A minibinder for LolD, variant by variant

We start with a helical minibinder of 71 residues that rests its first and third helices against LolD, the lipoprotein-releasing system ATP-binding protein from Bacteroidota. Every structure and binding effect here is predicted by computation, and none is measured in a laboratory.

The target sequence: MSTLLHAHHIAKNYGDVSVLKDISLEVETGEFVAITGPSGSGKSTLLHILGGLDAADSGTLMFEGAPYPTASRDIDTFRNQSLGFVFQFHHLLPEFTALENLCMPGWIAGRKDMESRARHWAKALGVDHRLDHLPGALSGGEQQRVAVARALVHDPKLLLADEPSGNLDSQRSSELFDILQEVRRHSNVAMIVVTHATEWAAKADRALHLSDGAWRS

The starting design: MSLFEKFLALKKEYVSHLKGSVENGGKPTREKLQSIADRSEDLIEENKDDPENRDTVRRLRMIKDHILEHM

Computed backbone of the complex, before any changes:
Amino acid sequence: MSTLLHAHHIAKNYGDVSVLKDISLEVETGEFVAITGPSGSGKSTLLHILGGLDAADSGTLMFEGAPYPTASRDIDTFRNQSLGFVFQFHHLLPEFTALENLCMPGWIAGRKDMESRARHWAKALGVDHRLDHLPGALSGGEQQRVAVARALVHDPKLLLADEPSGNLDSQRSSELFDILQEVRRHSNVAMIVVTHATEWAAKADRALHLSDGAWRS
Amino acid sequence: MSLFEKFLALKKEYVSHLKGSVENGGKPTREKLQSIADRSEDLIEENKDDPENRDTVRRLRMIKDHILEHM
């Protein structure tokens, strides 16, 4: 059993409002965890804390047995190396090809293997034949696959998704889920998905329900 | 050259510098990135009041902003 992410007793307040009260979570390598709950339950706050985008007020966070960094530059480096993000609204840069969209962040960071990584993920996600096209020439489904590839080209161990299907009809929601399962089969990447989609929760390895800042049954 | 052709050349130079730097075992230099951003800004300022070039000015600004955000 290989614990990838270990969150213990996470609490978060914004002024007088307690958003997360005492949240503990362990995620194994390759595990797909769904987090459900009503609006205002703290789901996105929890995901942002796990993603190094926001700090907890108390508790501990460990990744691969090491504490999360605390300095702003170090947390940015950790996030850019270990974590991938899929959001409800993807923003491919419209003036750059799909290949350029996949490679440019890594090139700016000095990574030499970006084109081979980009082609690997584009092939795995069935969009390798579109890499020389601008985003405007891609279908919505093709753009989505490129956006997923972009989240993966730096080889994260954990993918975090915040309502990734919240703007999608049921057919596109099912397609996105299938894309993410292809990713898991390819790379054994772990996933934490915040979602209202009951089909996603039913198909996850675990589903956890968050209500009023605490786990519920 | 039209402004759009100048934009395409500058975009190509930016991408080629990024890719070439890492292929040579290094990373993009701040000096080169600043040069590309400055030339983008010059083209923006030269053309900001020309409605025929409004879209291309926006594209130049996107490249300039991307460079400055990641420097």
């Amino acid at each position: 059993m290989s614990t990838l992410l270990h969150a213990h007793h996470i609490a978060k307040n914004y002024g007088d409002v307690s958003v997360l009260k005492d949240i503990s979570l362990e995620v194994e390598t390759g595990e797909f965890v769904a987090i459900t709950g009503p609006s205002g339950s703290g789901k996105s706050t929890l995901l942002h804390i796990l993603g190094g985008l926001d700090a907890a007020d108390s508790g501990t966070l460990m990744f691969e047995g090491a504490p999360y960094p605390t300095a702003s530059r170090d947390i940015d480096t950790f996030r850019n190396q270990s974590l991938g993000f899929v959001f409800q609204f993807h923003h491919l840069l419209p003036e750059f090809t799909a290949l350029e969209n996949l490679c440019m962040p890594g090139w700016i960071a000095g990574r030499k293997d970006m084109e081979s990584r980009a082609r690997h993920w584009a092939k795995a996600l069935g969009v390798d034949h579109r890499l020389d096209h601008l985003p405007g020439a891609l279908s919505g489904g093709e753009q989505q696959r490129v956006a997923v590839a972009r989240a993966l080209v730096h080889d994260p161990k954990l993918l975090l998704a915040d309502e990734p299907s919240g703007n999608l009809d049921s057919q596109r929601s099912s397609e996105l889920f299938d894309i993410l399962q292809e990713v898991r089969r390819h790379s054994n990447v772990a996933m934490i998905v915040v979602t209202h989609a009951t089909e996603w929760a039913a198909k996850a390895d675990r589903a956890l329900h968050l209500s009023d800042g605490a786990w519920r049954s | 050259m039209s402004l759009f052709e100048k934009f395409l050349a500058l975009k190509k130079e930016y991408v080629s510098h990024l890719k070439g730097s890492v292929e040579n075992g290094g990373k993009p230099t701040r000096e080169k990135l600043q040069s590309i951003a400055d030339r983008s800004e010059d083209l923006i300022e030269e053309n900001k009041d020309d409605p025929e070039n409004r879209d291309t000015v926006r594209r130049l600004r996107m490249i300039k902003d991307h460079i400055l955000e990641h420097m």

On the binder's first helix, Phe7, Lys11, Tyr14 and Val15 gather around a target loop carrying Glu95 and Phe96. Farther along, binder Leu18, Lys19 and Val22 meet Trp107, on a target helix that also presents Met104 and Ile108. From the binder's third helix, Arg59, Met62, Ile63 and His66 line that same loop, while His70 reaches target Ile108. Each variant is built on the running best and compared with it.

Our first variant combines p.Lys11Ala and p.Leu18Phe, and the predicted effect is very unfavorable for binding. Binder Lys11 hydrogen-bonds to the backbone of target Glu95 and lies against Phe96, while binder Leu18 nestles among target Met104, Trp107 and Ile108. An alanine side chain cannot make that bond, and phenylalanine may be too bulky, but the variant has no reliable placement to test either idea. We keep the starting design.

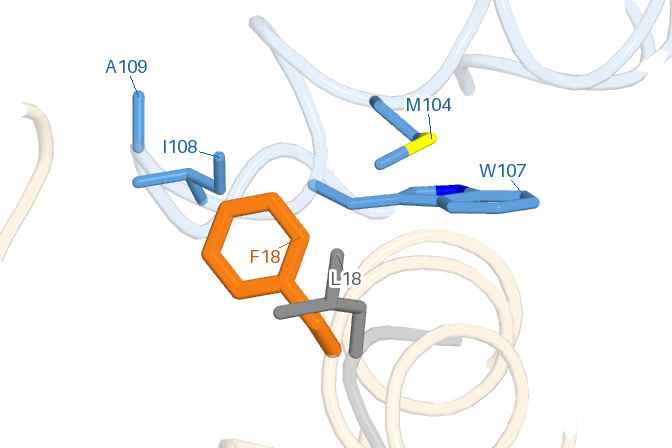
Here p.Leu18Phe is overlaid on the earlier design's pose, with the old side chain gray, the new one orange, and target Met104, Trp107, Ile108 and Ala109 blue. Throughout, dashed lines are the polar contacts of just the one model drawn; a bond that most other predictions lack is treated as absent in the text.

The mutant with p.Leu8Arg and p.Lys19Gln should bind less avidly than the running best. Binder Leu8 has no consistent target contact, whereas Lys19 leans on target Trp107 and forms a salt bridge with Glu115. Glutamine gives up that charge, but the new pose is uncertain and we cannot separate the substitutions. Neither is kept.

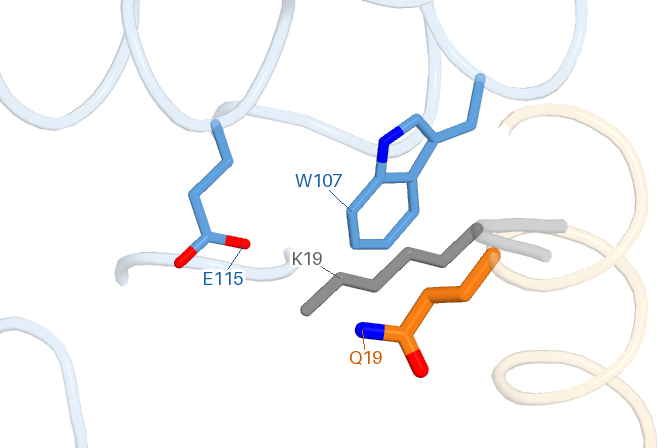
The substitution p.Lys19Gln appears beside target Trp107 and Glu115.

Next comes p.Arg59Lys, which greatly improves predicted affinity for the target. On the binder's third helix, the arginine rests against target Glu95 and pairs with its charge, and the lysine does the same. Perhaps the smaller charged group fits more comfortably beside the loop, but the contacts do not explain so large a gain. This becomes the running best.

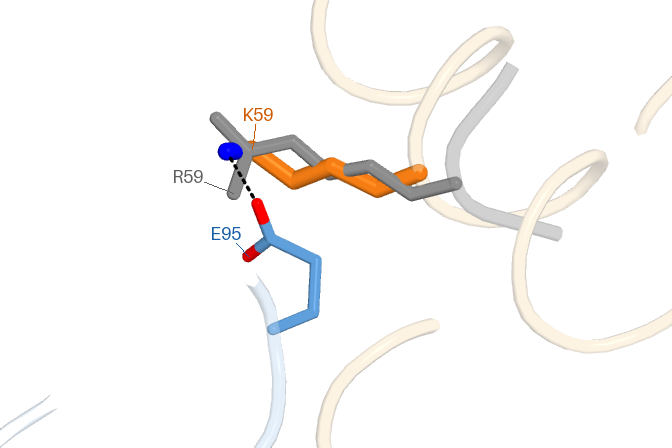
We see p.Arg59Lys next to target Glu95.

With p.Lys11Arg and p.Val22Tyr, the binder is expected to bind much less tightly. Binder Val22 sits against target Trp107 and the loop from Gly110 to Lys112, where a tyrosine ring may not fit. Arginine at position 11 keeps the charge but reshapes the group that meets the backbone of target Glu95. No dependable pose emerges to distinguish these possibilities, and both substitutions are dropped.

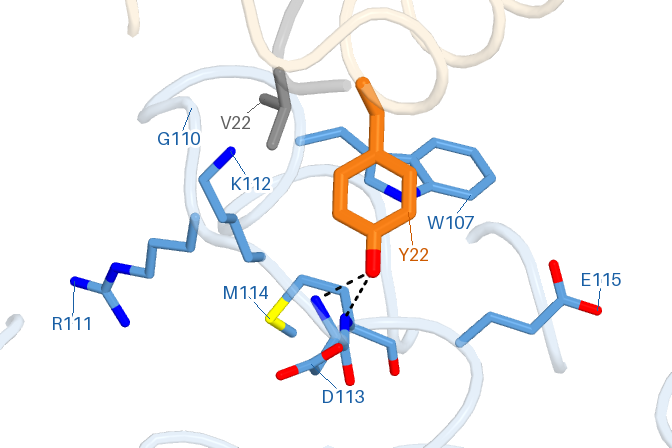
The substitution p.Val22Tyr is shown with target Trp107 and the stretch from Gly110 to Glu115.

Now set p.Leu18Tyr and p.Met62Val against the running best: predicted binding is weaker. Tyr18 retains the leucine's contacts with target Met104, Trp107 and Ile108, but Val62 loses the methionine's reach to target Glu95 and Phe96. Binder Lys11 gains a salt bridge to target Glu100, and binder Val15 a contact with target Met104. Either the lost reach or the added bulk may outweigh those gains, and we keep neither substitution.

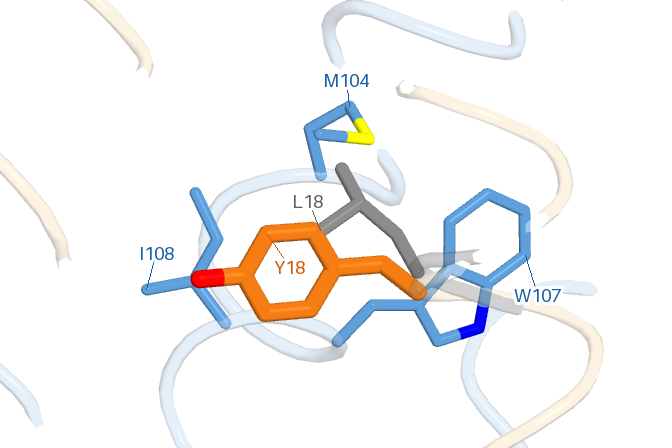
Here is p.Leu18Tyr among target Met104, Trp107 and Ile108.

Binding under p.Lys19Arg and p.His70Asn is predicted to improve. Arg19, like the lysine, lies along target Trp107 and forms a salt bridge with Glu115, and Asn70, like the histidine, touches target Ile108. Arginine's flat charged group often suits an aromatic neighbor, but the unchanged partners do not tell us which substitution helps. Both enter the running best.

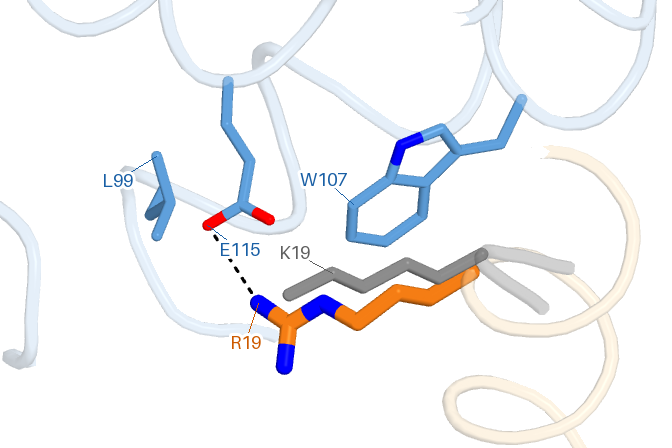
The substitution p.Lys19Arg appears with target Leu99, Trp107 and Glu115.

For p.Leu18Ala together with p.Ile63Met, the computed effect is favorable for binding. Ala18 keeps target Met104 but lets go of Trp107 and Ile108, while Met63 takes over the isoleucine's contact with target Phe96. Elsewhere, binder Phe4 meets target Glu95, binder Lys11 gains a salt bridge to target Glu100, and binder Tyr14 reaches target Ile108, although binder Met62 leaves Glu95 and Phe96. A smaller residue at 18 may let the first helix settle differently, though Met63 could also contribute. We carry both forward.

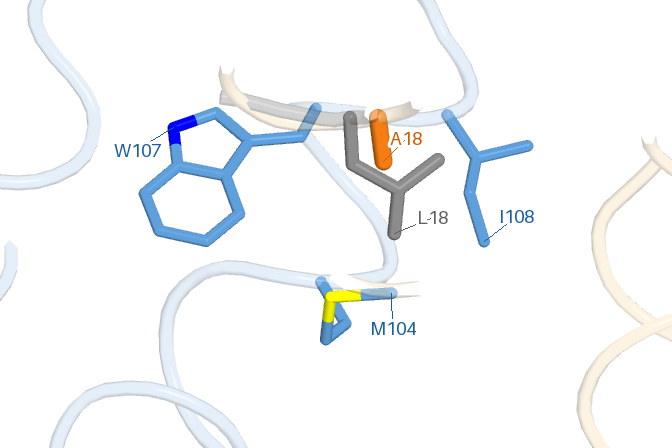
We see p.Leu18Ala facing target Met104, Trp107 and Ile108.

The mutant with p.Lys11Arg and p.Arg19Met should bind far less avidly than the running best. Arg11 preserves the lysine's interactions with target Glu95, Phe96 and Glu100, and adds packing against Glu95. Met19 stays on target Trp107 but cannot form the salt bridge to Glu115. That is the visible loss, yet arginine could also fit poorly at 11 despite keeping its partners. The running best stands.

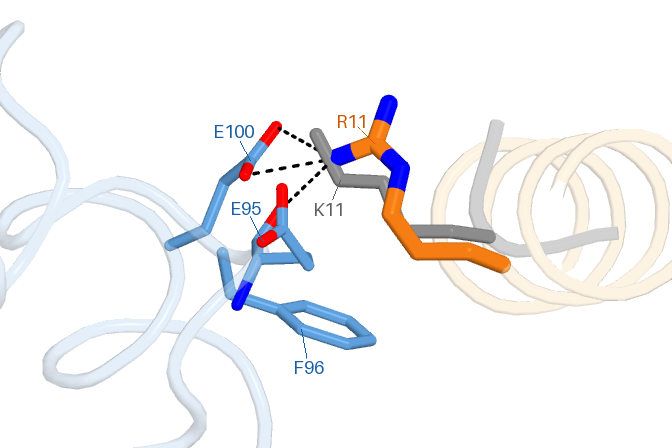
The substitution p.Lys11Arg is shown beside target Glu95, Phe96 and Glu100.

Consider p.Arg19Met with p.Met63Arg, a pair that sharply weakens predicted affinity. Position 19 again loses the charge that pairs with target Glu115, and position 63 acquires a charge where methionine lay against target Phe96. Burying arginine at that nonpolar spot could be costly, although the variant cannot be placed with confidence. We set it aside.

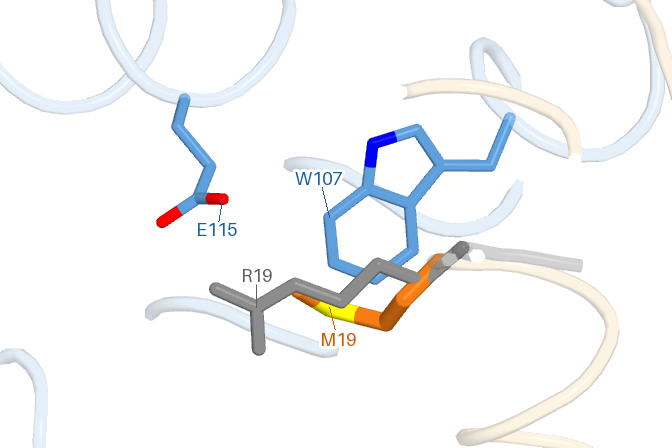
Here p.Arg19Met is overlaid on the earlier design's pose, near target Trp107 and Glu115.

With p.Gly25Gln and p.Asn70Trp, the binder is expected to bind about as tightly as before. Gly25, in a binder loop, only grazes target Lys112, and glutamine makes a hydrogen bond to it. Trp70 keeps the asparagine's contacts with target Pro105 and Ile108 and adds Asn80. These extra contacts may be too exposed to count for much, and the running best is unchanged.

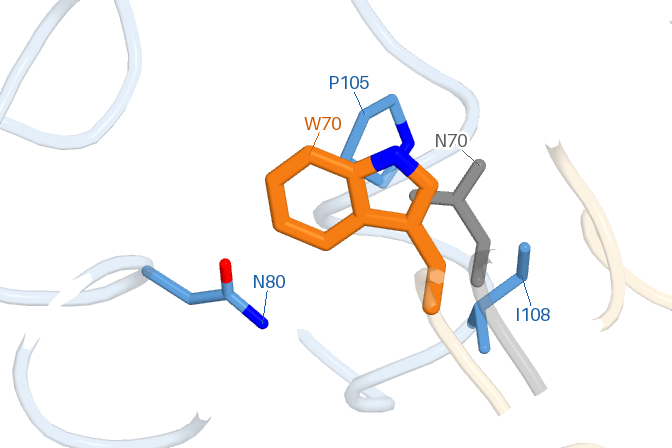
The substitution p.Asn70Trp appears with target Asn80, Pro105 and Ile108.

Compare p.Lys11Ile and p.Lys59Tyr with the running best: modelled binding is far weaker. Binder Lys11 bonds to the backbone of target Glu95 and pairs with Glu100, while binder Lys59 pairs with the Glu95 side chain. The variant has no trustworthy pose, but removing both positive charges plausibly leaves this acidic patch poorly matched. Both lysines stay.

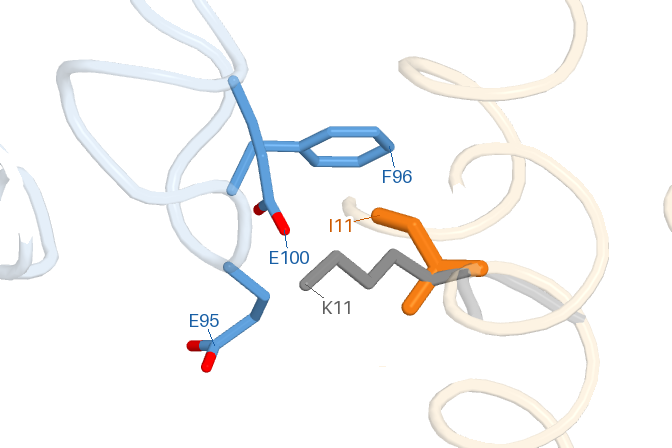
We see p.Lys11Ile superimposed on the earlier design's pose, with target Glu95, Phe96 and Glu100.

Binding under p.Tyr14Arg is predicted to be severely impaired. From the binder's first helix, the tyrosine spans target Phe96, Met104 and Ile108, linking the loop to the helix. The arginine variant finds no convincing pose, and here a single substitution is responsible. The likely reason is that a flexible, charged chain cannot replace a broad ring on this hydrophobic surface. We keep Tyr14.

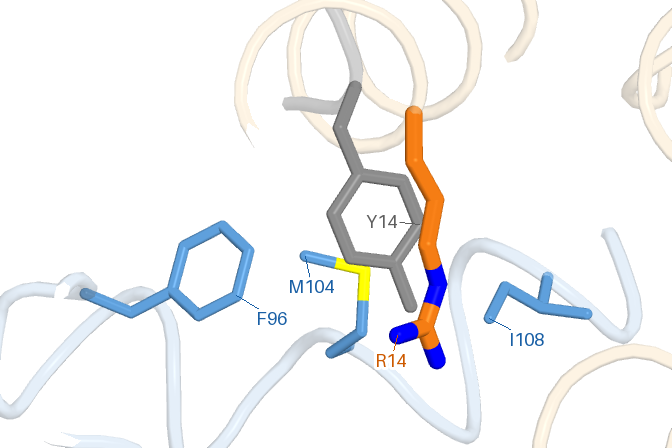
The substitution p.Tyr14Arg is shown among target Phe96, Met104 and Ile108.

For p.Ala18Ile, the predicted effect is strongly unfavorable for binding. Alanine touches only target Met104, whereas isoleucine also reaches Trp107 and Ile108. Meanwhile, binder Val15 loses target Met104, and binder Lys59 loses target Pro94. The branched side chain seems to act as a wedge, gaining local contacts at the expense of the wider fit. Ala18 stays.

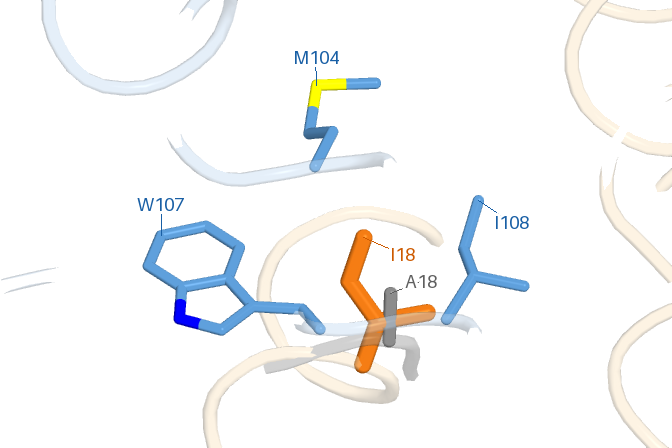
Here is p.Ala18Ile beside target Met104, Trp107 and Ile108.

The mutant with p.Glu23Asp and p.Asn70His should bind much as the running best does. Binder Glu23 sits near the like charge of target Glu115, and the shorter aspartate has no lasting target contact. His70 touches target Pro105 and Ile108 just as asparagine does. Any relief of repulsion brings no net benefit in this pairing, so neither is adopted.

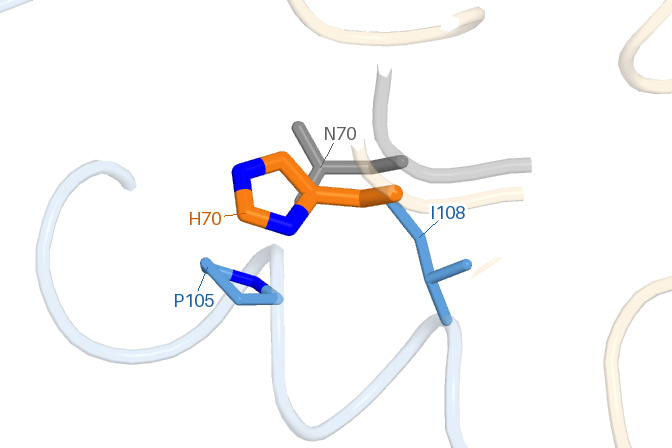
The substitution p.Asn70His appears next to target Pro105 and Ile108.

Turn to p.Arg19Val, which leaves predicted affinity about where it is. Valine still rests on target Trp107, but the salt bridge to Glu115 goes, as does the contact of binder Lys27 with target Gly110. The bridge therefore looks dispensable, which shifts suspicion in the earlier p.Arg19Met variants toward the accompanying substitutions at 11 and 63. The running best retains Arg19.

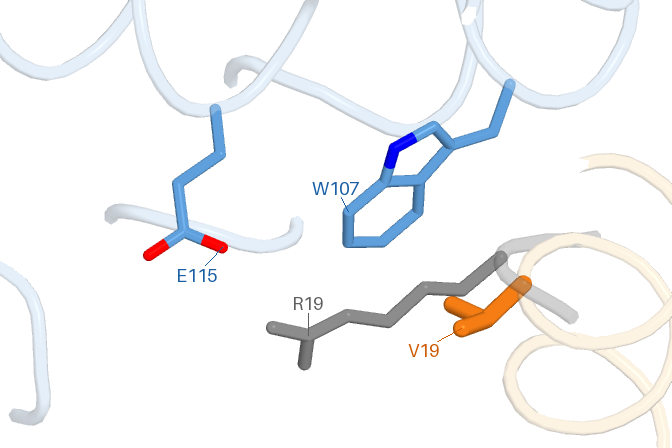
We see p.Arg19Val with target Trp107 and Glu115.

With p.Arg19Lys, the binder is expected to hold on about as tightly. Lysine keeps the contact with target Trp107 but here makes no salt bridge to Glu115, again suggesting that the bridge matters little. Restoring Lys19 has no clear cost, nor did restoring His70 alongside Asp23, so the earlier joint gain at these positions remains unexplained. Arg19 stays.

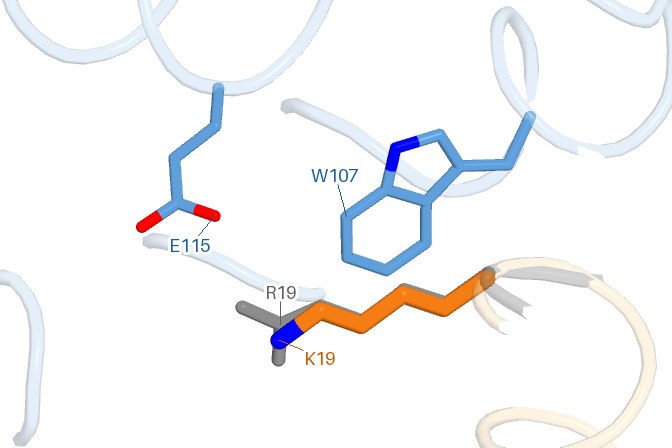
The substitution p.Arg19Lys is shown near target Trp107 and Glu115.

Set p.Lys27Arg against the running best, and computed binding is roughly equivalent. In the binder's loop, lysine lies against target Ala109 and Gly110. Arginine keeps Ala109 and trades Gly110 for a hydrogen bond to the backbone of target Ile108. The exchange appears to be even, and we keep the lysine.

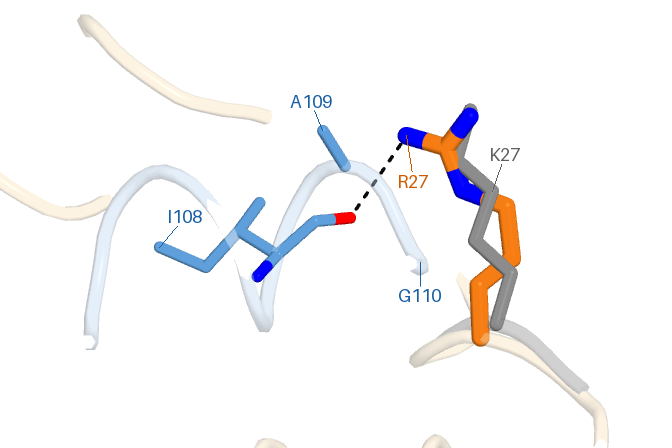
Here is p.Lys27Arg beside target Ile108, Ala109 and Gly110.

Binding under p.Phe4Tyr and p.Leu8Lys is predicted to be preserved. Early in the binder's first helix, Tyr4 keeps the phenylalanine's packing against target Glu95 and adds a hydrogen bond. Lys8 forms a salt bridge with that glutamate, which leucine only brushed. The cost of taking these polar groups out of water may cancel the benefit. Neither is carried forward.

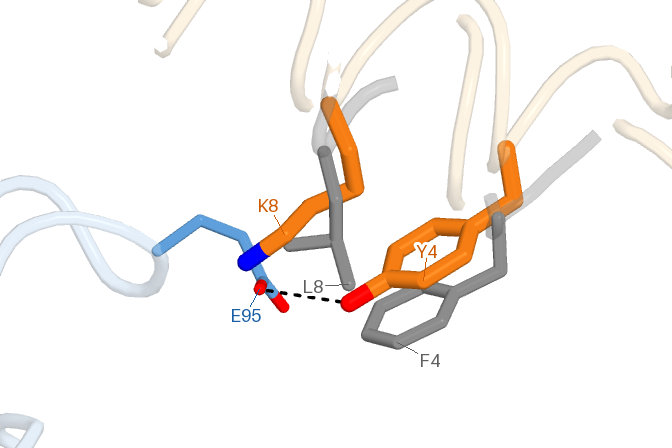
The substitutions p.Phe4Tyr and p.Leu8Lys appear with target Glu95.

The best design overall therefore carries p.Leu18Ala, p.Lys19Arg, p.Arg59Lys, p.Ile63Met and p.His70Asn. It is predicted to bind far better than the start, and its interface is modelled with confidence.

Its sequence: MSLFEKFLALKKEYVSHARGSVENGGKPTREKLQSIADRSEDLIEENKDDPENRDTVRKLRMMKDHILENM

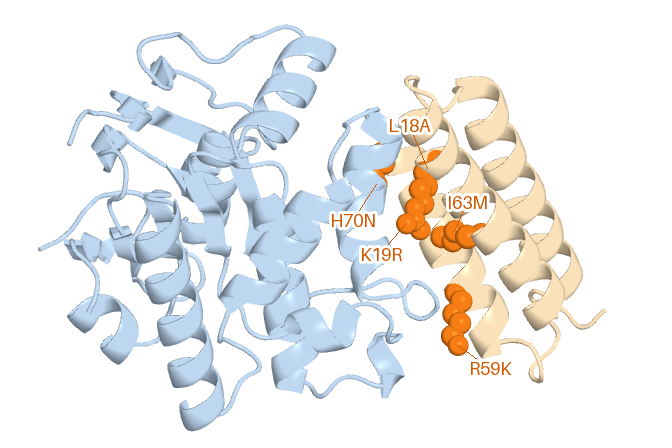
The whole final complex shows the target in pale blue and the binder in pale orange, with side chains that differ from the start as orange spheres.

So what does this target want from a binder? Over the hydrophobic surface of target Phe96, Met104 and Ile108, the predictions favor tyrosine at binder position 14 and a small alanine at 18. Beside target Glu95, they favor lysine over arginine at 59. Single substitutions support each of these choices. They also favor lysine at 11, reaching the target's Glu95 backbone and Glu100, and a nonpolar residue such as methionine at 63 against target Phe96, although that evidence comes only from paired substitutions.

The edges look more forgiving. Binder position 19 accepts arginine, lysine or valine against target Trp107, position 70 tolerates varied side chains, and extra polar contacts from 4, 8, 25 and 27 bring no clear predicted gain. The predictions argue against arginine at 14 and bulk at 18 and, less directly, against replacing Lys11, placing a large ring at 22 or putting a charge at 63. Above all, they favor side chains sized to let both binder helices sit well against the target's loop and neighboring helix.